Mutating a Minibinder Against DarP

The starting design is a 68-residue minibinder that lays two helices against the dual-action ribosomal maturation protein DarP from Xanthomonadales.

Target sequence: MATTCRNPMSHDETDDVFDGPSRSQLRRDATAIFKLAETLAALTDAQLARIPLEADLLDEVRRTRAIHQPIARKRETQYLAKLLRRLESAEIDAVRTVLDISKQQSHRETAALHQLENLRDRLIAEGDSALDLVIAEHPSADRQHLRNLIRQANLEAKKQKPPRASRELFRILRQLHATPAVPE

Starting binder: MPSAEERIEEILDEGLEAIIKAIVEFYNATKDSMSDEEIEIIQLIVKIVFDLYRPYRRFRRRAAEEAA

A model of the two together, with the target as the first chain:
């Protein structure tokens, strides 16, 4: 129980030993807030719009983002971290949670794109058997058009031409995935 | 003995903080099994609760600065 470490002594050396979290924990906490400031300064405008911070703090994040010179950016990030240390733990927890949500959404989007790339590659390699699965899942898809793109993609690969049909196939798969199922 | 107003402020402060912490704990415990829609809902709830919390926090901070 950390409360037993509380000490009425006013001397700094004694307070460090007997009062509150350890020196190592305080160092980690300060480092964590600086890393939070760095993370915030690396966000896109869309990501930053979702962060639950006061407007003044959001403006400071934007100022830090605009600095490209490394030494100046580090100094501004340290100032942002100083401001973040004024927040209550619940506010910091909310910010960290929204950041983690954004990270989860990004990872899921990347995984979904990777799955679509794999599906495109299966269509090109397997043809009709993979196409049947796509049509079963997306009845609105144009089977004949997709079949023609698969054939063309195989020809482009065989002749080492630019993969125009392969990219078009991916575009269509991505569009089908983004659209809700036609029947409800 | 704290005034009724100070007591109410303390209860609201603790309540809003407890709600935020509960949402955070729920998200962290369940995020691996959440759908994309459920994650968007959590983000919305966090925004709503924070938007309620932020004006109250500003008021308290100003009052504390004036008293100091």

All structures and binding effects described here are computed predictions, not experimental observations.

The binder's first helix runs along target A90, D93 and T97, with its Y27 and K31 bonding to target D100. Its second helix covers a nonpolar patch formed by target P52, L53, V98 and I101. Salt bridges flank this patch, joining binder D36 to target R108 at one end and binder arginines to target E54, E88 and E91 at the other. Each variant is made from the best design so far, called the parent, and mutations are always in the binder.

Variant 1. Predicted affinity after I20→L and V46→I stands above that of the parent. On the first helix, position 20 shifts its packing from target A90 to A94. On the second, the larger isoleucine keeps target V98 and also reaches P52 and T97, while binder V24 gains contact with T97 too. Fuller nonpolar packing probably explains the improvement, though neither mutation can be credited alone. Both are carried forward.

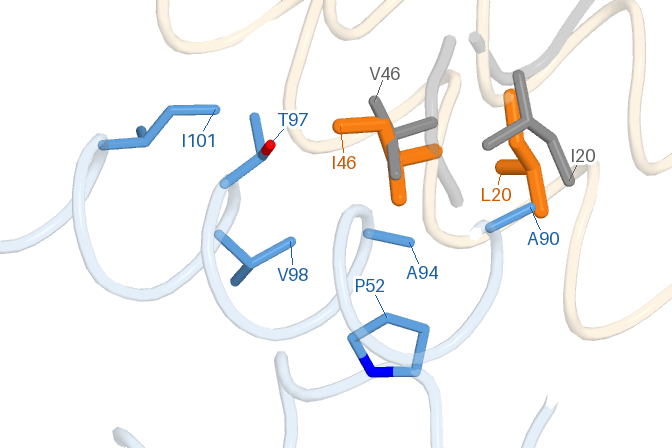
V46→I and I20→L near target P52, A90, A94, T97 and V98, with old side chains gray, new ones orange and target residues blue. The close-ups each come from a single predicted structure, whose polar contacts are dashed; a bond that most other predictions lack is treated as absent in the text.

Variant 2. The modelled grip of the variant with K31→R, S35→T, D36→A and R58→N loosens. Arginine preserves the bonds from position 31 to target D100 and R108, and positions 35 and 58 remain marginal. Alanine 36 hydrogen-bonds to target Q105 through its backbone but cannot form the salt bridge to R108, a plausible cause of the decline. Binder I39 also loses target R108, and binder E40 its bond to target Q105. The parent stays.

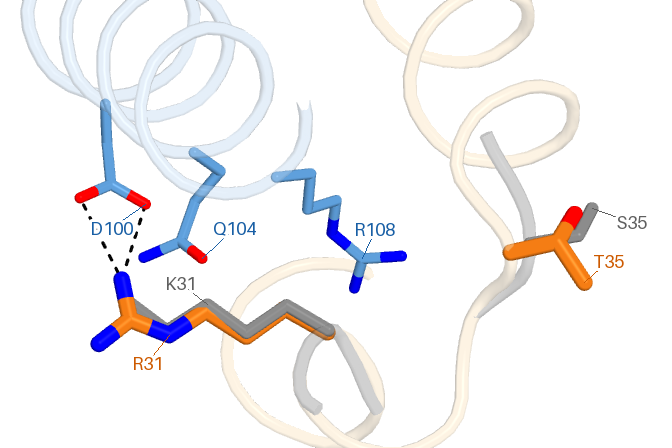
K31→R and S35→T beside target D100, Q104 and R108.

Variant 3. For this binder, T30→H with R54→K is predicted to be about binding-neutral. Neither residue at position 30 makes lasting contact with the target. Lysine 54 still lies against target E54 but lacks arginine's hydrogen bond to the L53 backbone, which suggests that this bond contributes little. The pair is not adopted.

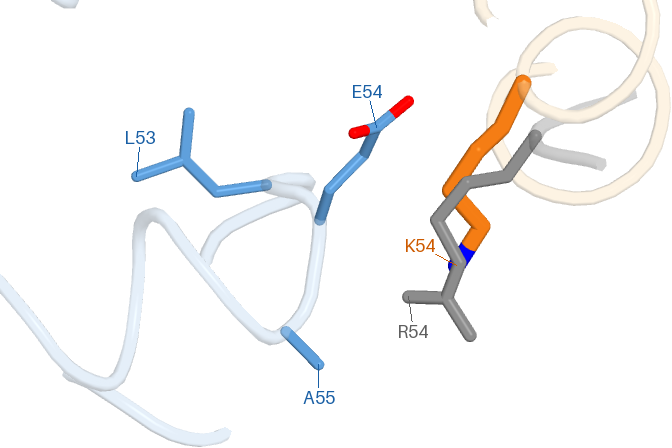
R54→K beside target L53, E54 and A55.

Variant 4. With D36→N and Q43→V, the computed hold on the target loosens. Uncharged asparagine gives up the salt bridge to target R108, and binder I39 again loses that arginine. Valine 43 keeps target I101 but drops glutamine's contacts with R50 and V98, while binder K47 gains a bond to the target A49 backbone. The resemblance to variant 2 points to the missing aspartate, without isolating it. Both mutations are set aside.

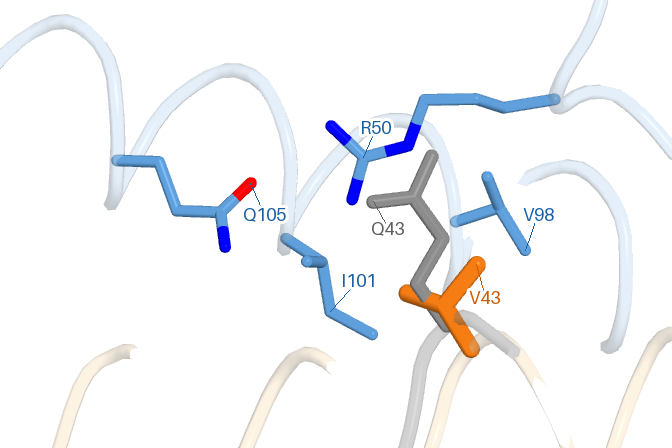
Q43→V among target R50, V98, I101 and Q105.

Variant 5. The form with E17→L, K21→Q and R54→K is predicted to perform better than the parent. Leucine 17 keeps contact with target A90 and adds E88, and glutamine 21 rests on A90 as lysine did. Lysine 54 again forgoes the bond to target L53, and binder V24 slips off target T97. Since R54→K was part of a neutral pair, the first-helix changes are the likelier source, perhaps by removing a negative charge near target E88. This becomes the parent.

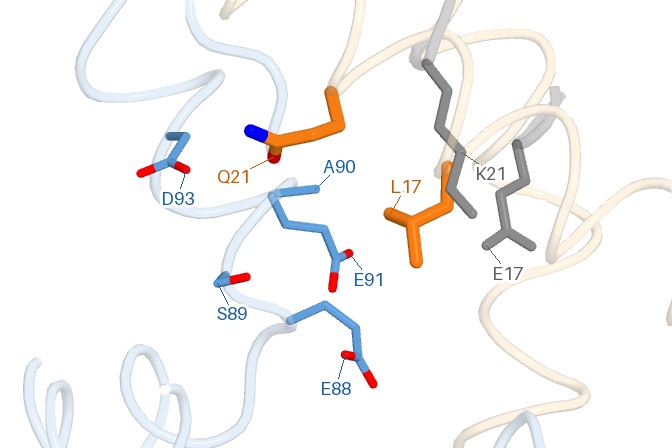
E17→L and K21→Q beside target E88, A90, E91 and D93.

Variant 6. The binding prediction for V24→T, I39→Y and K54→L is essentially no change. Threonine 24 adds target T97 to its contacts with D93 and A94. Tyrosine 39 keeps target I101, spreads onto Q104 and Q105, and hydrogen-bonds to R108. Leucine 54 stays against target E54, and binder E40 pairs with target R50. The extra contacts bring no evident net benefit, and the parent is retained.

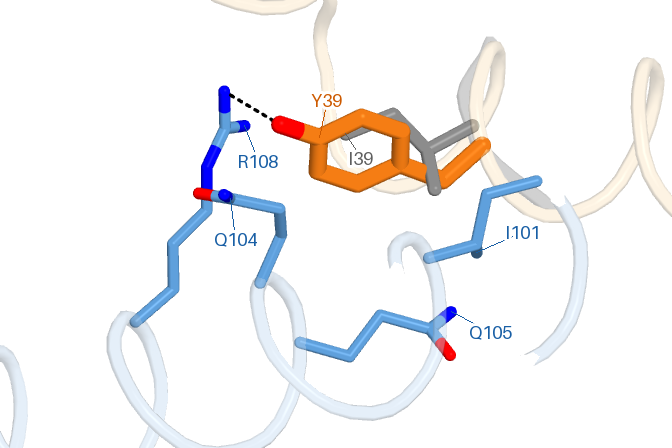
I39→Y with target I101, Q104, Q105 and R108.

Variant 7. Expected affinity after V24→A, Y27→I, I46→L and F50→L falls far below that of the parent. The variant cannot be placed reliably on the target, so its contacts are unknown. In the parent, these residues cover target P52 and L53 and the helix face from D93 to I101, including the tyrosine's hydrogen bond to D100. Shrinking or reshaping them together probably spoils the central fit. None is kept.

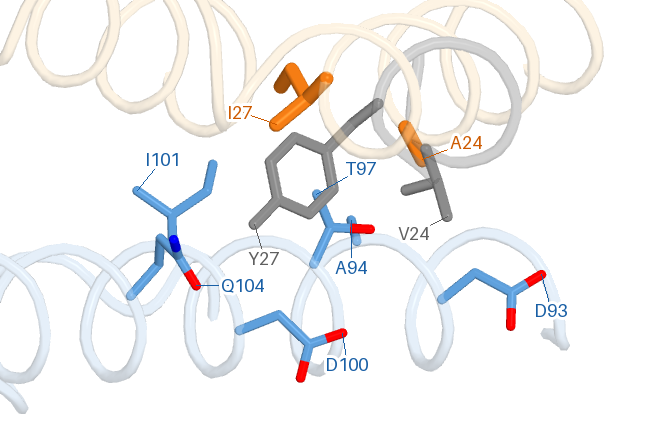
Y27→I and V24→A with target D93, A94, T97, D100 and I101.

Variant 8. With L17→W, R57→H and R60→V, the predicted grip loosens sharply. Tryptophan 17 keeps target A90 and trades E88 for E91. Histidine 57 loses the salt bridges to target E54 and E91, valine 60 loses the one to E88, and binder Y53 leaves target E91. Stripping two positive charges from beside this acidic patch may be the cost, although the bulky tryptophan could contribute. The parent stands.

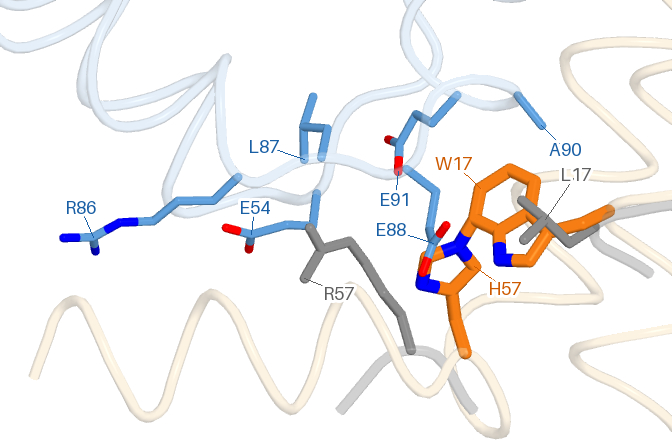
L17→W and R57→H near target E54, E88, A90 and E91.

Variant 9. Together, S35→T, I42→M, Q43→I and R58→V are predicted to hinder binding greatly. Isoleucine 43 retains target I101 but loses glutamine's packing and hydrogen bond with R50. The other three positions only graze the target in the parent and gain nothing. Meanwhile binder E40 pairs with target R50, and binder I39 reaches target Q105. These modest shifts do not explain so large a loss. The variant is dropped.

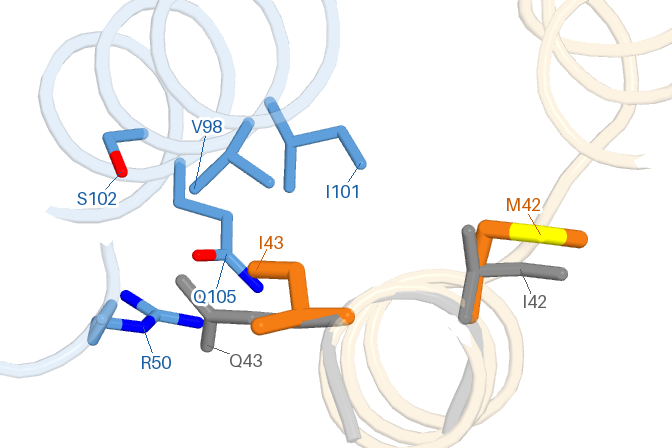
Q43→I and I42→M near target R50, V98, I101 and Q105.

Variant 10. With I39→N and F50→I, the binder's modelled hold weakens. Asparagine 39 keeps target I101 but loses R108, and isoleucine 50 keeps target P52 but loses L53. The backbone of binder K31 also releases target R108. Binder L20 replaces L17 on target A90, and binder E40 pairs with target R50, apparently too little to offset the thinner packing. Neither mutation goes forward.

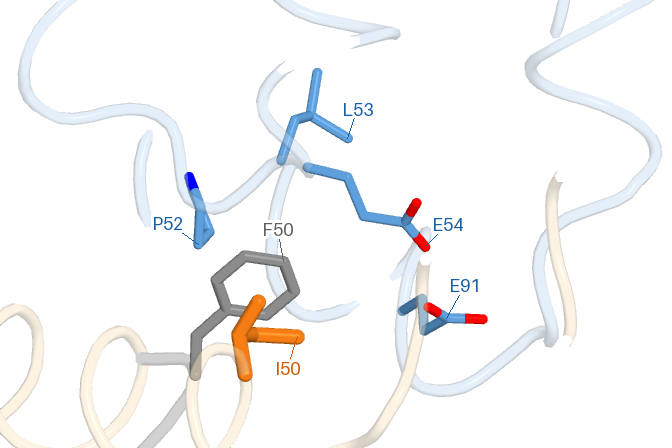
F50→I beside target P52, L53, E54 and E91.

Variant 11. The form with K31→R, Q43→L, K47→R and R57→M is expected to perform roughly on a par with the parent. Arginine 31 keeps the bridge to target D100 but not the backbone bond to R108. Leucine 43 exchanges target R50 for V98 while keeping I101, and arginine 47 now bonds to the backbone of target A49 and R50. Methionine 57 abandons target E54 and E91. Gains and losses may cancel, and the parent remains.

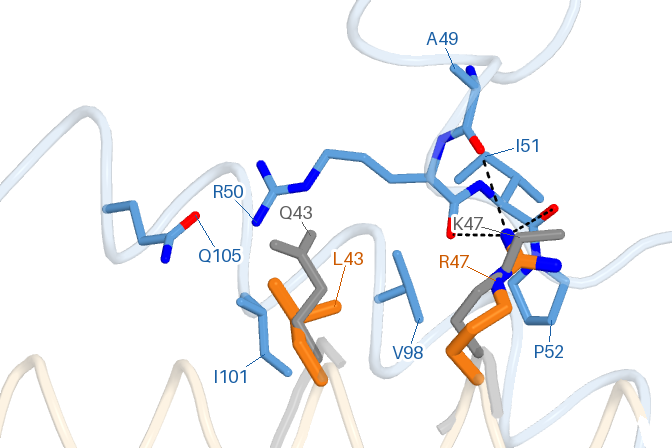
Q43→L and K47→R near target A49, R50, V98 and I101.

Variant 12. The computed result for Y27→V, M34→Y, F50→Y and R60→Y is a large loss of binding. Valine 27 still touches target T97 but no longer reaches D100 or I101, and tyrosine 60 forfeits the salt bridge to target E88. Position 34 keeps its backbone bond to target R108. Tyrosine 50 adds hydrogen bonds to target E91 and the E54 backbone, so positions 27 and 60 are the more likely causes. All four are discarded.

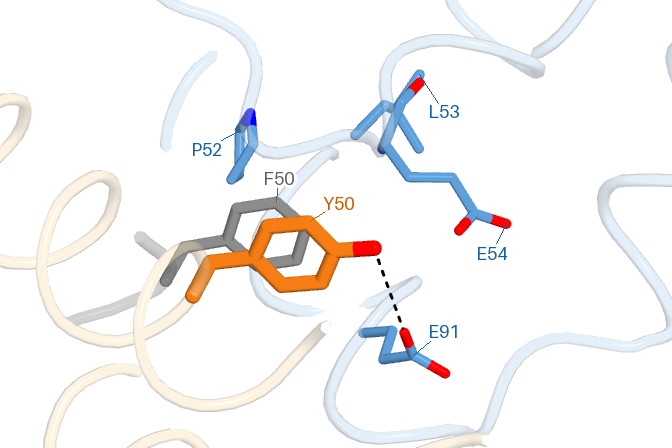
F50→Y beside target P52, L53, E54 and E91.

Variant 13. Predicted affinity after N28→S, I39→M, Q43→V and F50→K rises above that of the parent. Lysine 50 loses target L53 but still lies on P52 and forms a salt bridge with E91, a good match for a carbon chain with a charged tip. Flexible methionine 39 adds target Q104 to I101 and R108. Valine 43 keeps target I101 and leaves R50, which binder E40 takes up. Serine 28 sits clear of the target, and binder L20 gains target A90 and E91. The credit cannot be divided, and all four enter the new parent.

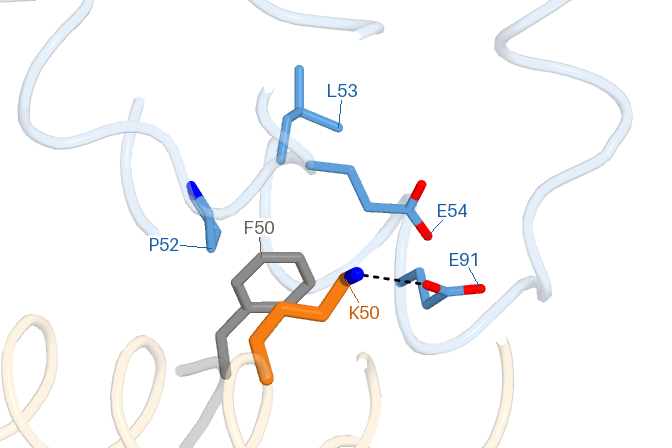
F50→K beside target P52, L53, E54 and E91.

Variant 14. The modelled grip of the variant with L12→I, E14→Q and A29→D neither tightens nor loosens appreciably. None of these first-helix positions has a persistent target contact before or after mutation, which probably accounts for the tolerance. The parent is unchanged.

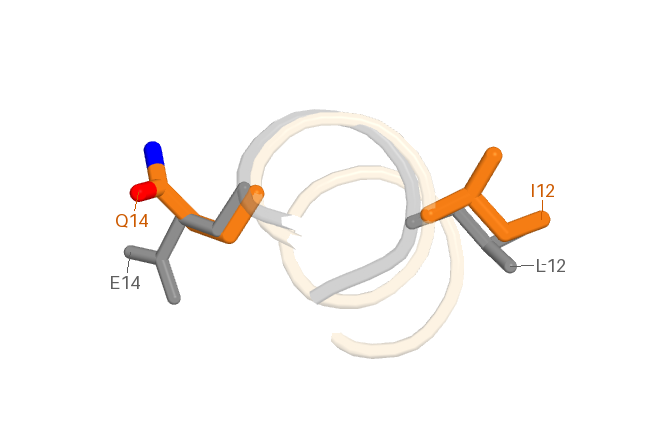
L12→I and E14→Q, with no target residue near enough to be drawn.

Variant 15. For this binder, Y27→M, D36→W and V43→Q are predicted to hinder binding severely. No dependable bound arrangement emerges, so only the parent's contacts offer clues. The mutations remove the tyrosine on target T97, D100 and I101, the aspartate paired with R108, and the valine on I101. Since glutamine 43 served in earlier parents, the first two changes are the stronger suspects. The variant is rejected.

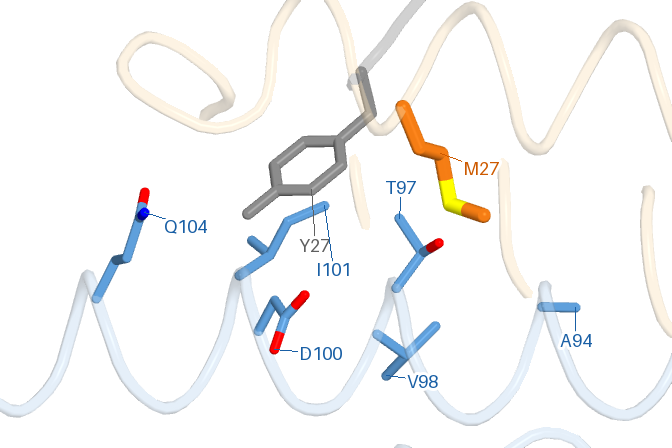
Y27→M with target T97, D100, I101 and Q104.

The best design is variant 13, which is predicted to bind far better than the starting design and has a confidently modelled interface. It carries E17→L, I20→L, K21→Q, N28→S, I39→M, Q43→V, V46→I, F50→K and R54→K.

Final binder: MPSAEERIEEILDEGLLAILQAIVEFYSATKDSMSDEEMEIIVLIIKIVKDLYKPYRRFRRRAAEEAA

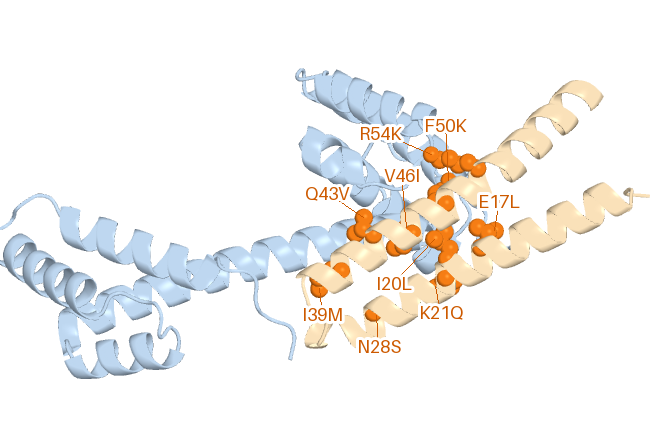
The whole final complex, with the target pale blue, the binder pale orange and side chains that differ from the start as orange spheres.

Against this target, the predictions favor a nonpolar center edged with complementary charges, although every lesson comes from combined mutations. On the first helix they favor leucines at 17 and 20 and valine at 24, facing the target from E88 to A94, followed by tyrosine at 27 and a basic residue at 31 for target D100. On the second they favor nonpolar side chains at 39, 42 and 43 around target I101, and isoleucine at 46 over target P52, T97 and V98. At the edges, binder D36 and E40 meet target R108 and R50, while lysine at 50 serves both target P52 and E91.

The changes to avoid are replacements of binder Y27, D36 or R60, since every variant containing one has weaker predicted binding, even though R60 is not among the final contacts. Binder position 54 and the non-contacting positions 12, 14, 29 and 30 appear tolerant. Added contacts alone do not ensure a predicted gain, and the favored designs all keep the tyrosine on target D100 and the aspartate on target R108.